# Nanobody substitutions against a tetratricopeptide repeat protein

The target is a tetratricopeptide repeat protein from a Planctomycetota bacterium.

Target sequence: MPTIDEIQDLLRKEPGDVFLNYSLAMVQKKEGLDDEALASFDRCIELEPDYIAAWFHKGMFLAALGETEKAKAVLEAGIERARGCGDEHALGEMSEFLATLHA

Starting nanobody, numbered sequentially: QVQLAETGGGLVQPGGARTLSCAASESISKIDIMGWYRQAPGKPRELVAEIIRNGYISYGDSLKGRFTISRDNAANTVNLQMNNLAPEDTALYYCNAYAVRSTGEEEYWGQGTQVTVSS

Predicted complex (target, then binder):
Amino acid sequence: MPTIDEIQDLLRKEPGDVFLNYSLAMVQKKEGLDDEALASFDRCIELEPDYIAAWFHKGMFLAALGETEKAKAVLEAGIERARGCGDEHALGEMSEFLATLHA
Amino acid sequence: QVQLAETGGGLVQPGGARTLSCAASESISKIDIMGWYRQAPGKPRELVAEIIRNGYISYGDSLKGRFTISRDNAANTVNLQMNNLAPEDTALYYCNAYAVRSTGEEEYWGQGTQVTVSS
């Protein structure tokens, strides 16, 4: 797996690659770069609104940061995207997580 | 689940060439990184080569000039061309795949195929 620096080098050549932006978000999240990670998830969603992994992981990350209402909104939007794509597995996974936030 | 099947291993003479092939049970266009690793006896597993879906290729140290990775979308395989083989290339060669799925990341390994370079 590439490092943050390697991902950023690749993104200079292909800034619209959704996988590279998602990978950057996940590594930034792991490194504690919270604002940067959220921005990278948002870039994924801008590039491919049906990239369900970005919705789900952004939602879970927001919840972990204590941003519960933002997490709910992101998950609800991601669920609608999963429904539109027919991705029943992702729809179910996000719905179960969202339910834990209402408790 | 992605299943990976390696072929092309075997015994080869020094200076010889060999192509390893990795067939995936899913379209390789939906896999984000595919690559080859190797493990010689008593050594850690090491990267040989990998290719990202967008076409970027990375090689392990000092392998670039002798080894070439490529995708064959028609055959749904990722291939490793190995040239000028030497005894130090003797190893179990593994195919690896990494994919981002809607609920998380998944990593898959093949069973491995043995390449043995005789003296």

Every structure and outcome here comes from computational prediction, not measurement.

## Asn54Arg and Tyr56Phe

Problem: What do Asn54Arg and Tyr56Phe do in the binder's CDR2 loop?

Solution: The mutant ranks level with the start, which remains the incumbent. Arg54 forms a salt bridge with target Asp17, and Phe56 keeps target Leu10 and Lys13 while adding Glu14, for no net benefit.

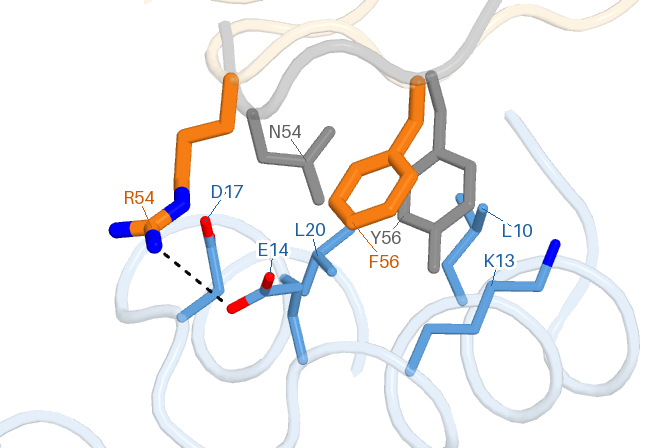
Asn54Arg and Tyr56Phe, old side chains gray and new orange, near target Leu10 and Asp17 in blue. Only one of the repeated predictions is pictured each time, with dashes for its possible hydrogen bonds; the discussion ignores those that don't recur across predictions.

## Asp32Trp and Tyr56Phe

Problem: What if Tyr56Phe accompanies Asp32Trp in CDR1?

Solution: This pair ranks far worse and cannot be placed reliably. Asp32 lay against target Phe19; since Phe56 was tolerated before, tryptophan is the likelier cause.

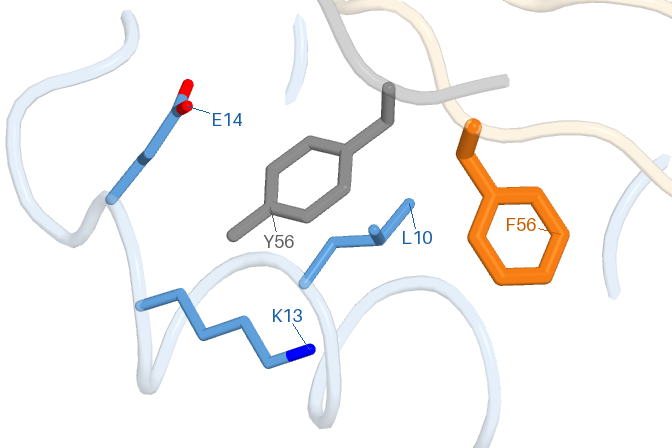
Tyr56Phe beside target Leu10, Lys13 and Glu14.

## Asn54Val and Ser102Gly

Problem: How does Asn54Val fare with Ser102Gly in CDR3?

Solution: It ranks far better and becomes the incumbent. Val54 rests against target Glu14, Asp17 and Leu20, which asparagine only grazed. Gly102 trades serine's contacts with target Ile52 and Asp87 for a backbone-to-backbone hydrogen bond with Ala53. Binder Thr103 gains hydrogen bonds to target His57 and Glu93. Glycine may let the loop settle closer, though neither substitution is tested alone.

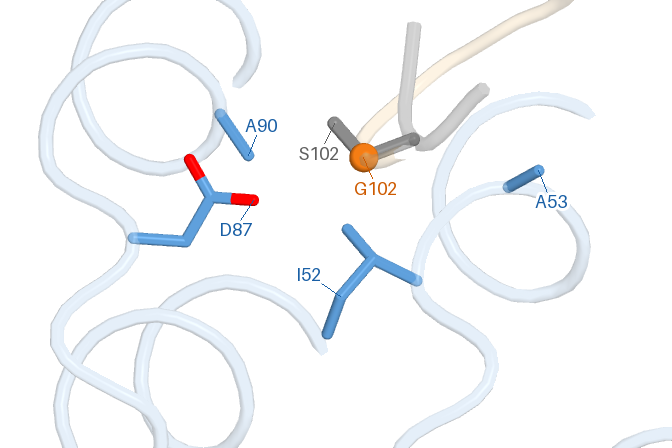
Ser102Gly near target Ile52, Ala53 and Asp87.

## Thr103Trp and Gly104Tyr

Problem: What happens when Thr103Trp and Gly104Tyr add rings to CDR3?

Solution: The result ranks far worse, with no dependable placement. Thr103 lay against target Phe56, Ala90 and Glu93, and Gly104 skimmed Ala53 and His57. The rings probably crowd this helical surface.

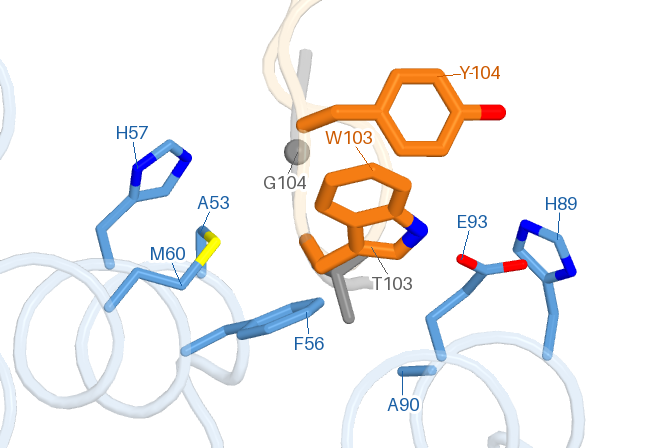
Thr103Trp and Gly104Tyr near target Phe56, His57 and Glu93.

## Arg53Phe and Tyr56Thr

Problem: How does CDR2 respond to Arg53Phe and Tyr56Thr?

Solution: The ranking hardly moves, and the incumbent stays. Arg53's salt bridge to target Asp17 disappears, as do Tyr56's contacts with target Glu6 and Leu10. New packing of binder Ile33 and Ile52 against target Pro2 may compensate.

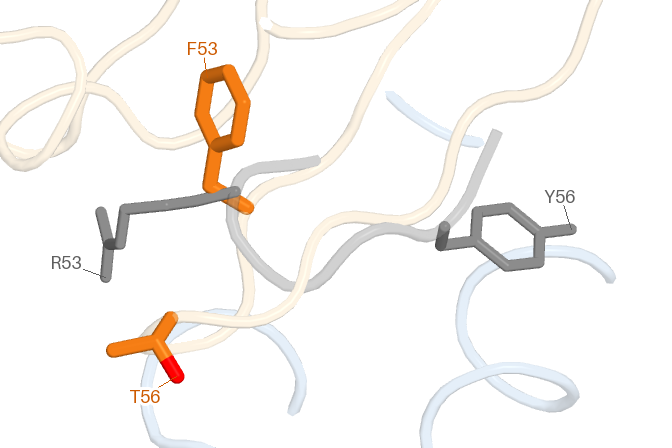
Arg53Phe and Tyr56Thr, with the old binder overlaid on the new pose and no target residue close enough to draw.

## Tyr98Leu and Gly102Ile

Problem: What follows from Tyr98Leu and Gly102Ile in CDR3?

Solution: The mutant ranks far worse, and its position is uncertain. Tyr98 touched target Phe19, while Gly102 bonded to target Ala53. A branched isoleucine plausibly obstructs that close backbone approach.

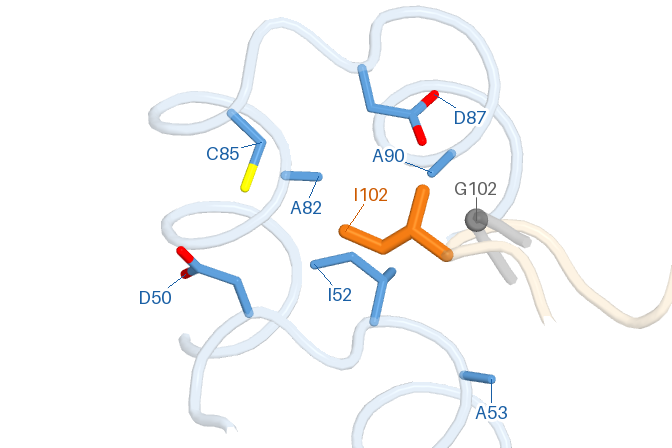
Gly102Ile overlaid on the earlier pose, near target Ile52, Ala53 and Asp87.

## Ser29Leu and Tyr98Asn

Problem: Where do Ser29Leu in CDR1 and Tyr98Asn leave the design?

Solution: It ranks better, and both carry forward. Residue 29 has no stable target contact either way, and Asn98 gives up tyrosine's contact with target Phe19. The contacts do not explain the gain.

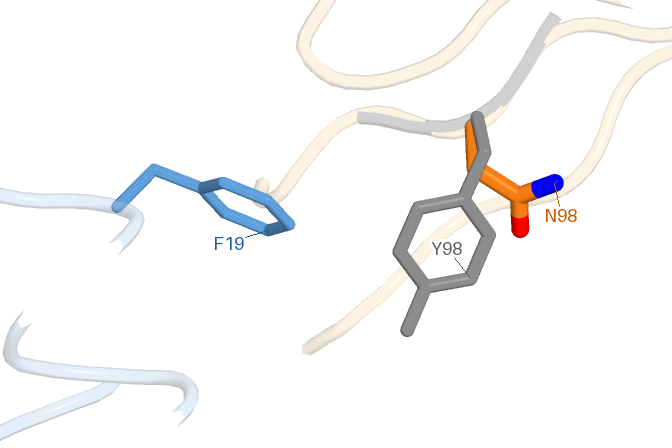
Tyr98Asn beside target Phe19.

## Asp32Leu and Tyr56Trp

Problem: What comes of the more hydrophobic Asp32Leu and Tyr56Trp?

Solution: Together they rank far worse. Leu32 still meets target Phe19, but Trp56 leaves target Leu10 for Met1 and Pro2. Either the lost charge or the larger ring could be responsible.

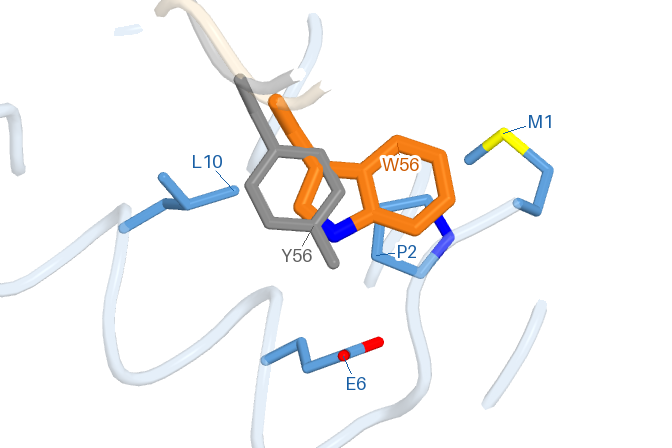
Tyr56Trp near target Met1, Pro2 and Leu10.

## Asp32Ser and Glu105Tyr

Problem: What if Asp32Ser and Glu105Tyr remove acids from CDR1 and CDR3?

Solution: This mutant ranks far worse. Ser32 retains target Phe19, and residue 105 shifts from target Tyr22 to Phe19. Touching that ring is apparently insufficient; the acid at 32 may matter.

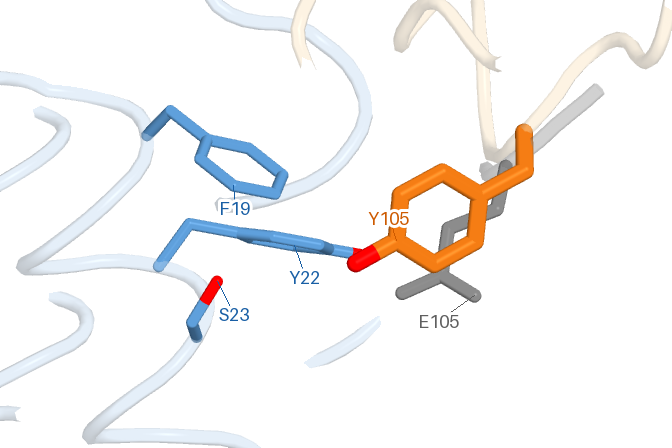
Glu105Tyr near target Phe19 and Tyr22.

## Asp32Glu and Ser58Thr

Problem: How do the conservative Asp32Glu and, in CDR2, Ser58Thr compare?

Solution: They rank better, giving a new incumbent. The longer Glu32 keeps target Phe19, though it nears the like-charged Asp17; residue 58 makes no lasting contact. Binder Val54 exchanges target Glu14 and Asp17 for Leu10, and Tyr56 reaches target Glu6. A more hydrophobic partner for valine may help.

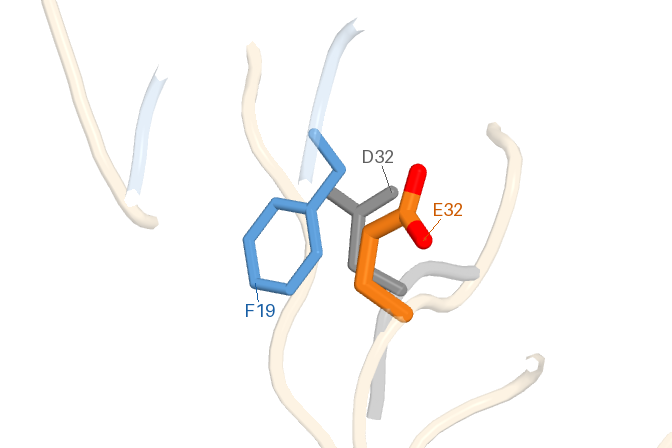
Asp32Glu beside target Phe19.

## Glu32Asp and Asn98Phe

Problem: What is the effect of Glu32Asp with Asn98Phe?

Solution: The design ranks worse. Asp32 and Phe98 both touch target Phe19, while binder Val54 and Tyr56 undo their recent shifts. Restoring a ring at 98 and easing the repulsion at 32 bring no overall advantage.

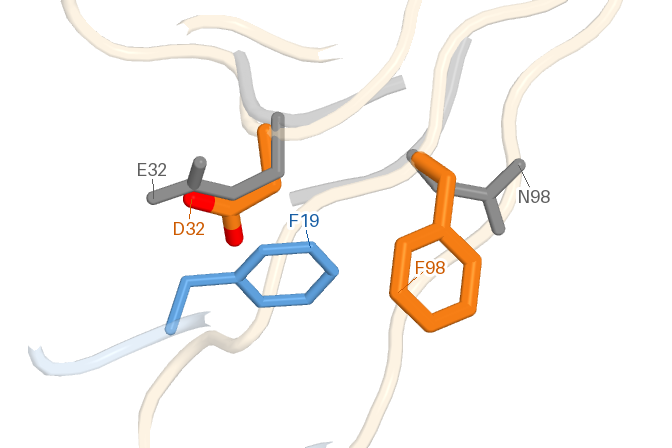
Glu32Asp and Asn98Phe around target Phe19.

## Arg53Lys and Thr103Trp

Problem: How does Arg53Lys do alongside Thr103Trp?

Solution: It ranks far worse, yielding no trustworthy complex. Arg53 has no stable contact in this incumbent, whereas Thr103 hydrogen-bonds to target His57 and Glu93. Both Trp103 mutants behave alike, which points toward tryptophan's bulk.

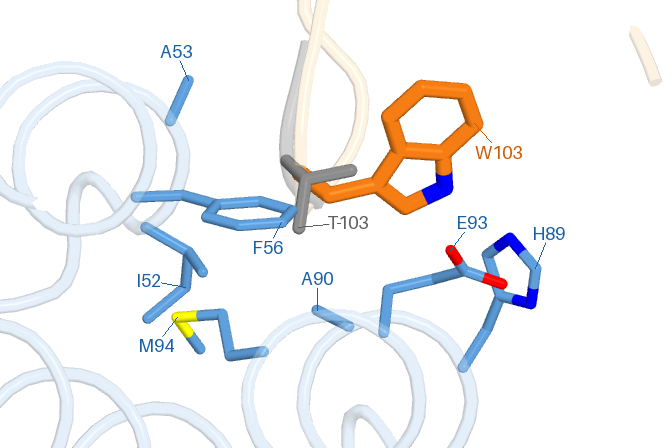
Thr103Trp near target Phe56, Ala90 and Glu93.

## Ile52Trp and Glu105Thr

Problem: What do Ile52Trp in CDR2 and Glu105Thr bring?

Solution: The pair ranks better and is kept. Binder Ile52 touched target Pro2 and Phe19; tryptophan also reaches Met1, Leu20 and Ser23. Residue 105 only brushes target Tyr22 either way. Fuller coverage of a largely hydrophobic patch is a plausible explanation, although Thr105 may contribute.

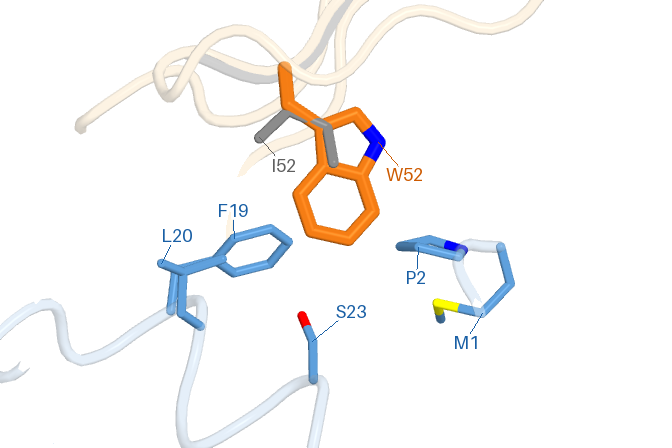
Ile52Trp among target Met1, Pro2, Phe19, Leu20 and Ser23.

## Arg53Lys and Tyr56Glu

Problem: What if Arg53Lys comes with Tyr56Glu?

Solution: The combination ranks far worse. Lys53 lacks the salt bridge to target Asp17 that arginine makes in this incumbent. Glu56 keeps target Leu10 but loses Pro2 and the hydrogen bond to Glu6, which probably repels it.

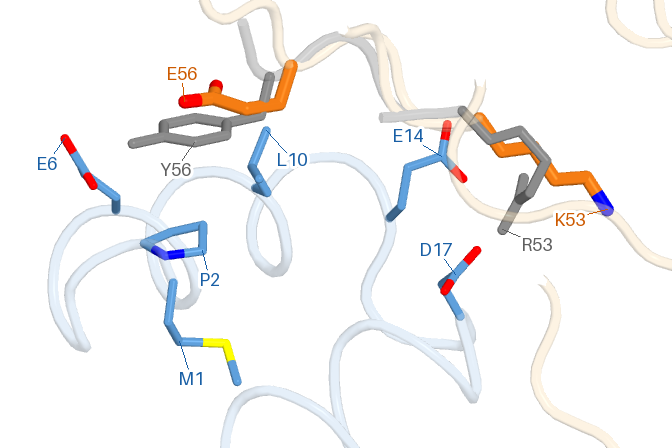
Arg53Lys and Tyr56Glu near target Glu6, Leu10 and Asp17.

## Glu32Phe and Thr105Val

Problem: How do the nonpolar Glu32Phe and Thr105Val fare?

Solution: They rank far worse. Phe32 keeps target Phe19, Val105 loses a faint contact with target Tyr22, and binder Tyr56 parts from target Glu6. Again, removing the acid at 32 accompanies a large drop, perhaps through shifts elsewhere.

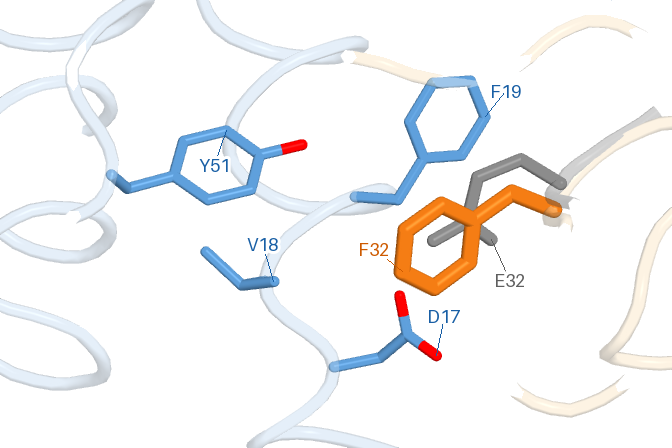
Glu32Phe near target Asp17, Phe19 and Tyr51.

## Tyr56Ser and Val100Leu

Problem: What results from Tyr56Ser with Val100Leu in CDR3?

Solution: The mutant ranks far worse. Ser56 retains only target Leu10, and Leu100 keeps target Tyr51 but loses Phe19 and Tyr22. Thinner packing at either site could explain it.

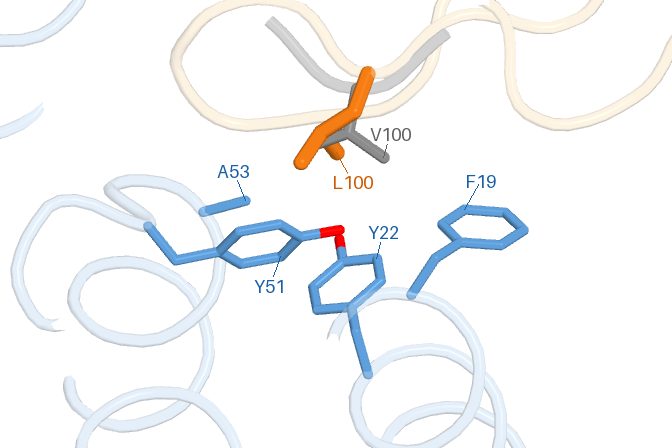
Val100Leu among target Phe19, Tyr22 and Tyr51.

## Glu32Asp and Trp52Leu

Problem: What happens with the smaller side chains of Glu32Asp and Trp52Leu?

Solution: This design ranks worse. Asp32 stays on target Phe19, while Leu52 loses target Met1, Pro2, Leu20 and Ser23. That fits a preference for a broad ring, though the shorter acid may also cost something.

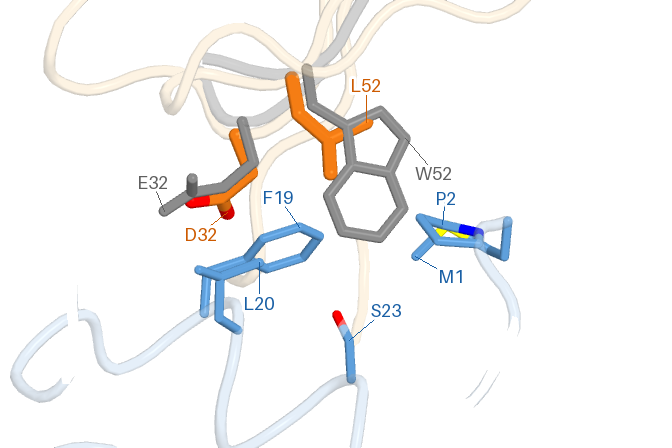
Trp52Leu and Glu32Asp near target Pro2, Phe19 and Leu20.

## What the target wants

The best design carries Ser29Leu, Asp32Glu, Ile52Trp, Asn54Val, Ser58Thr, Tyr98Asn, Ser102Gly and Glu105Thr. It ranks far better than the start, with a confidently predicted interface.

Final sequence: QVQLAETGGGLVQPGGARTLSCAASESILKIEIMGWYRQAPGKPRELVAEIWRVGYITYGDSLKGRFTISRDNAANTVNLQMNNLAPEDTALYYCNANAVRGTGTEEYWGQGTQVTVSS

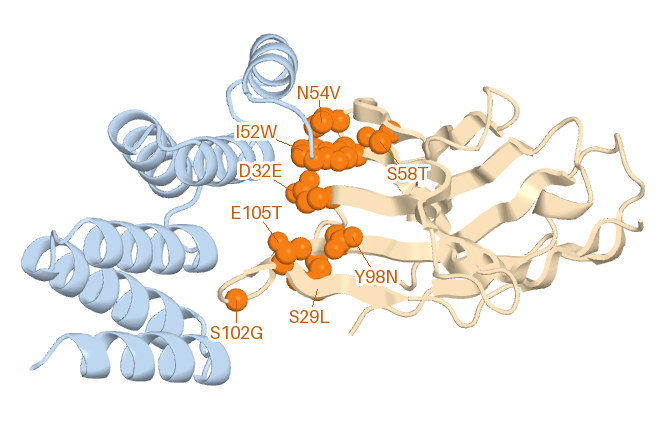
The final complex, target pale blue and binder pale orange, with substituted side chains as orange spheres.

The predictions favor surrounding target Phe19 with binder Ile33, Trp52, Val100 and an acid at 32, preferably glutamate. In CDR2, they favor Val54 against target Leu10 and Leu20, and Tyr56 bonding to target Glu6. Arg53 pairs with target Asp17, although an earlier design tolerates losing both Arg53 and Tyr56. In CDR3, they favor compact residues: Gly102 against the backbone of target Ala53, and Thr103 bonding to target His57 and Glu93.

They disfavor bulk at binder positions 102 to 104, an uncharged residue at 32 and an acid at 56. Because the substitutions come in pairs, each single-position preference remains an inference.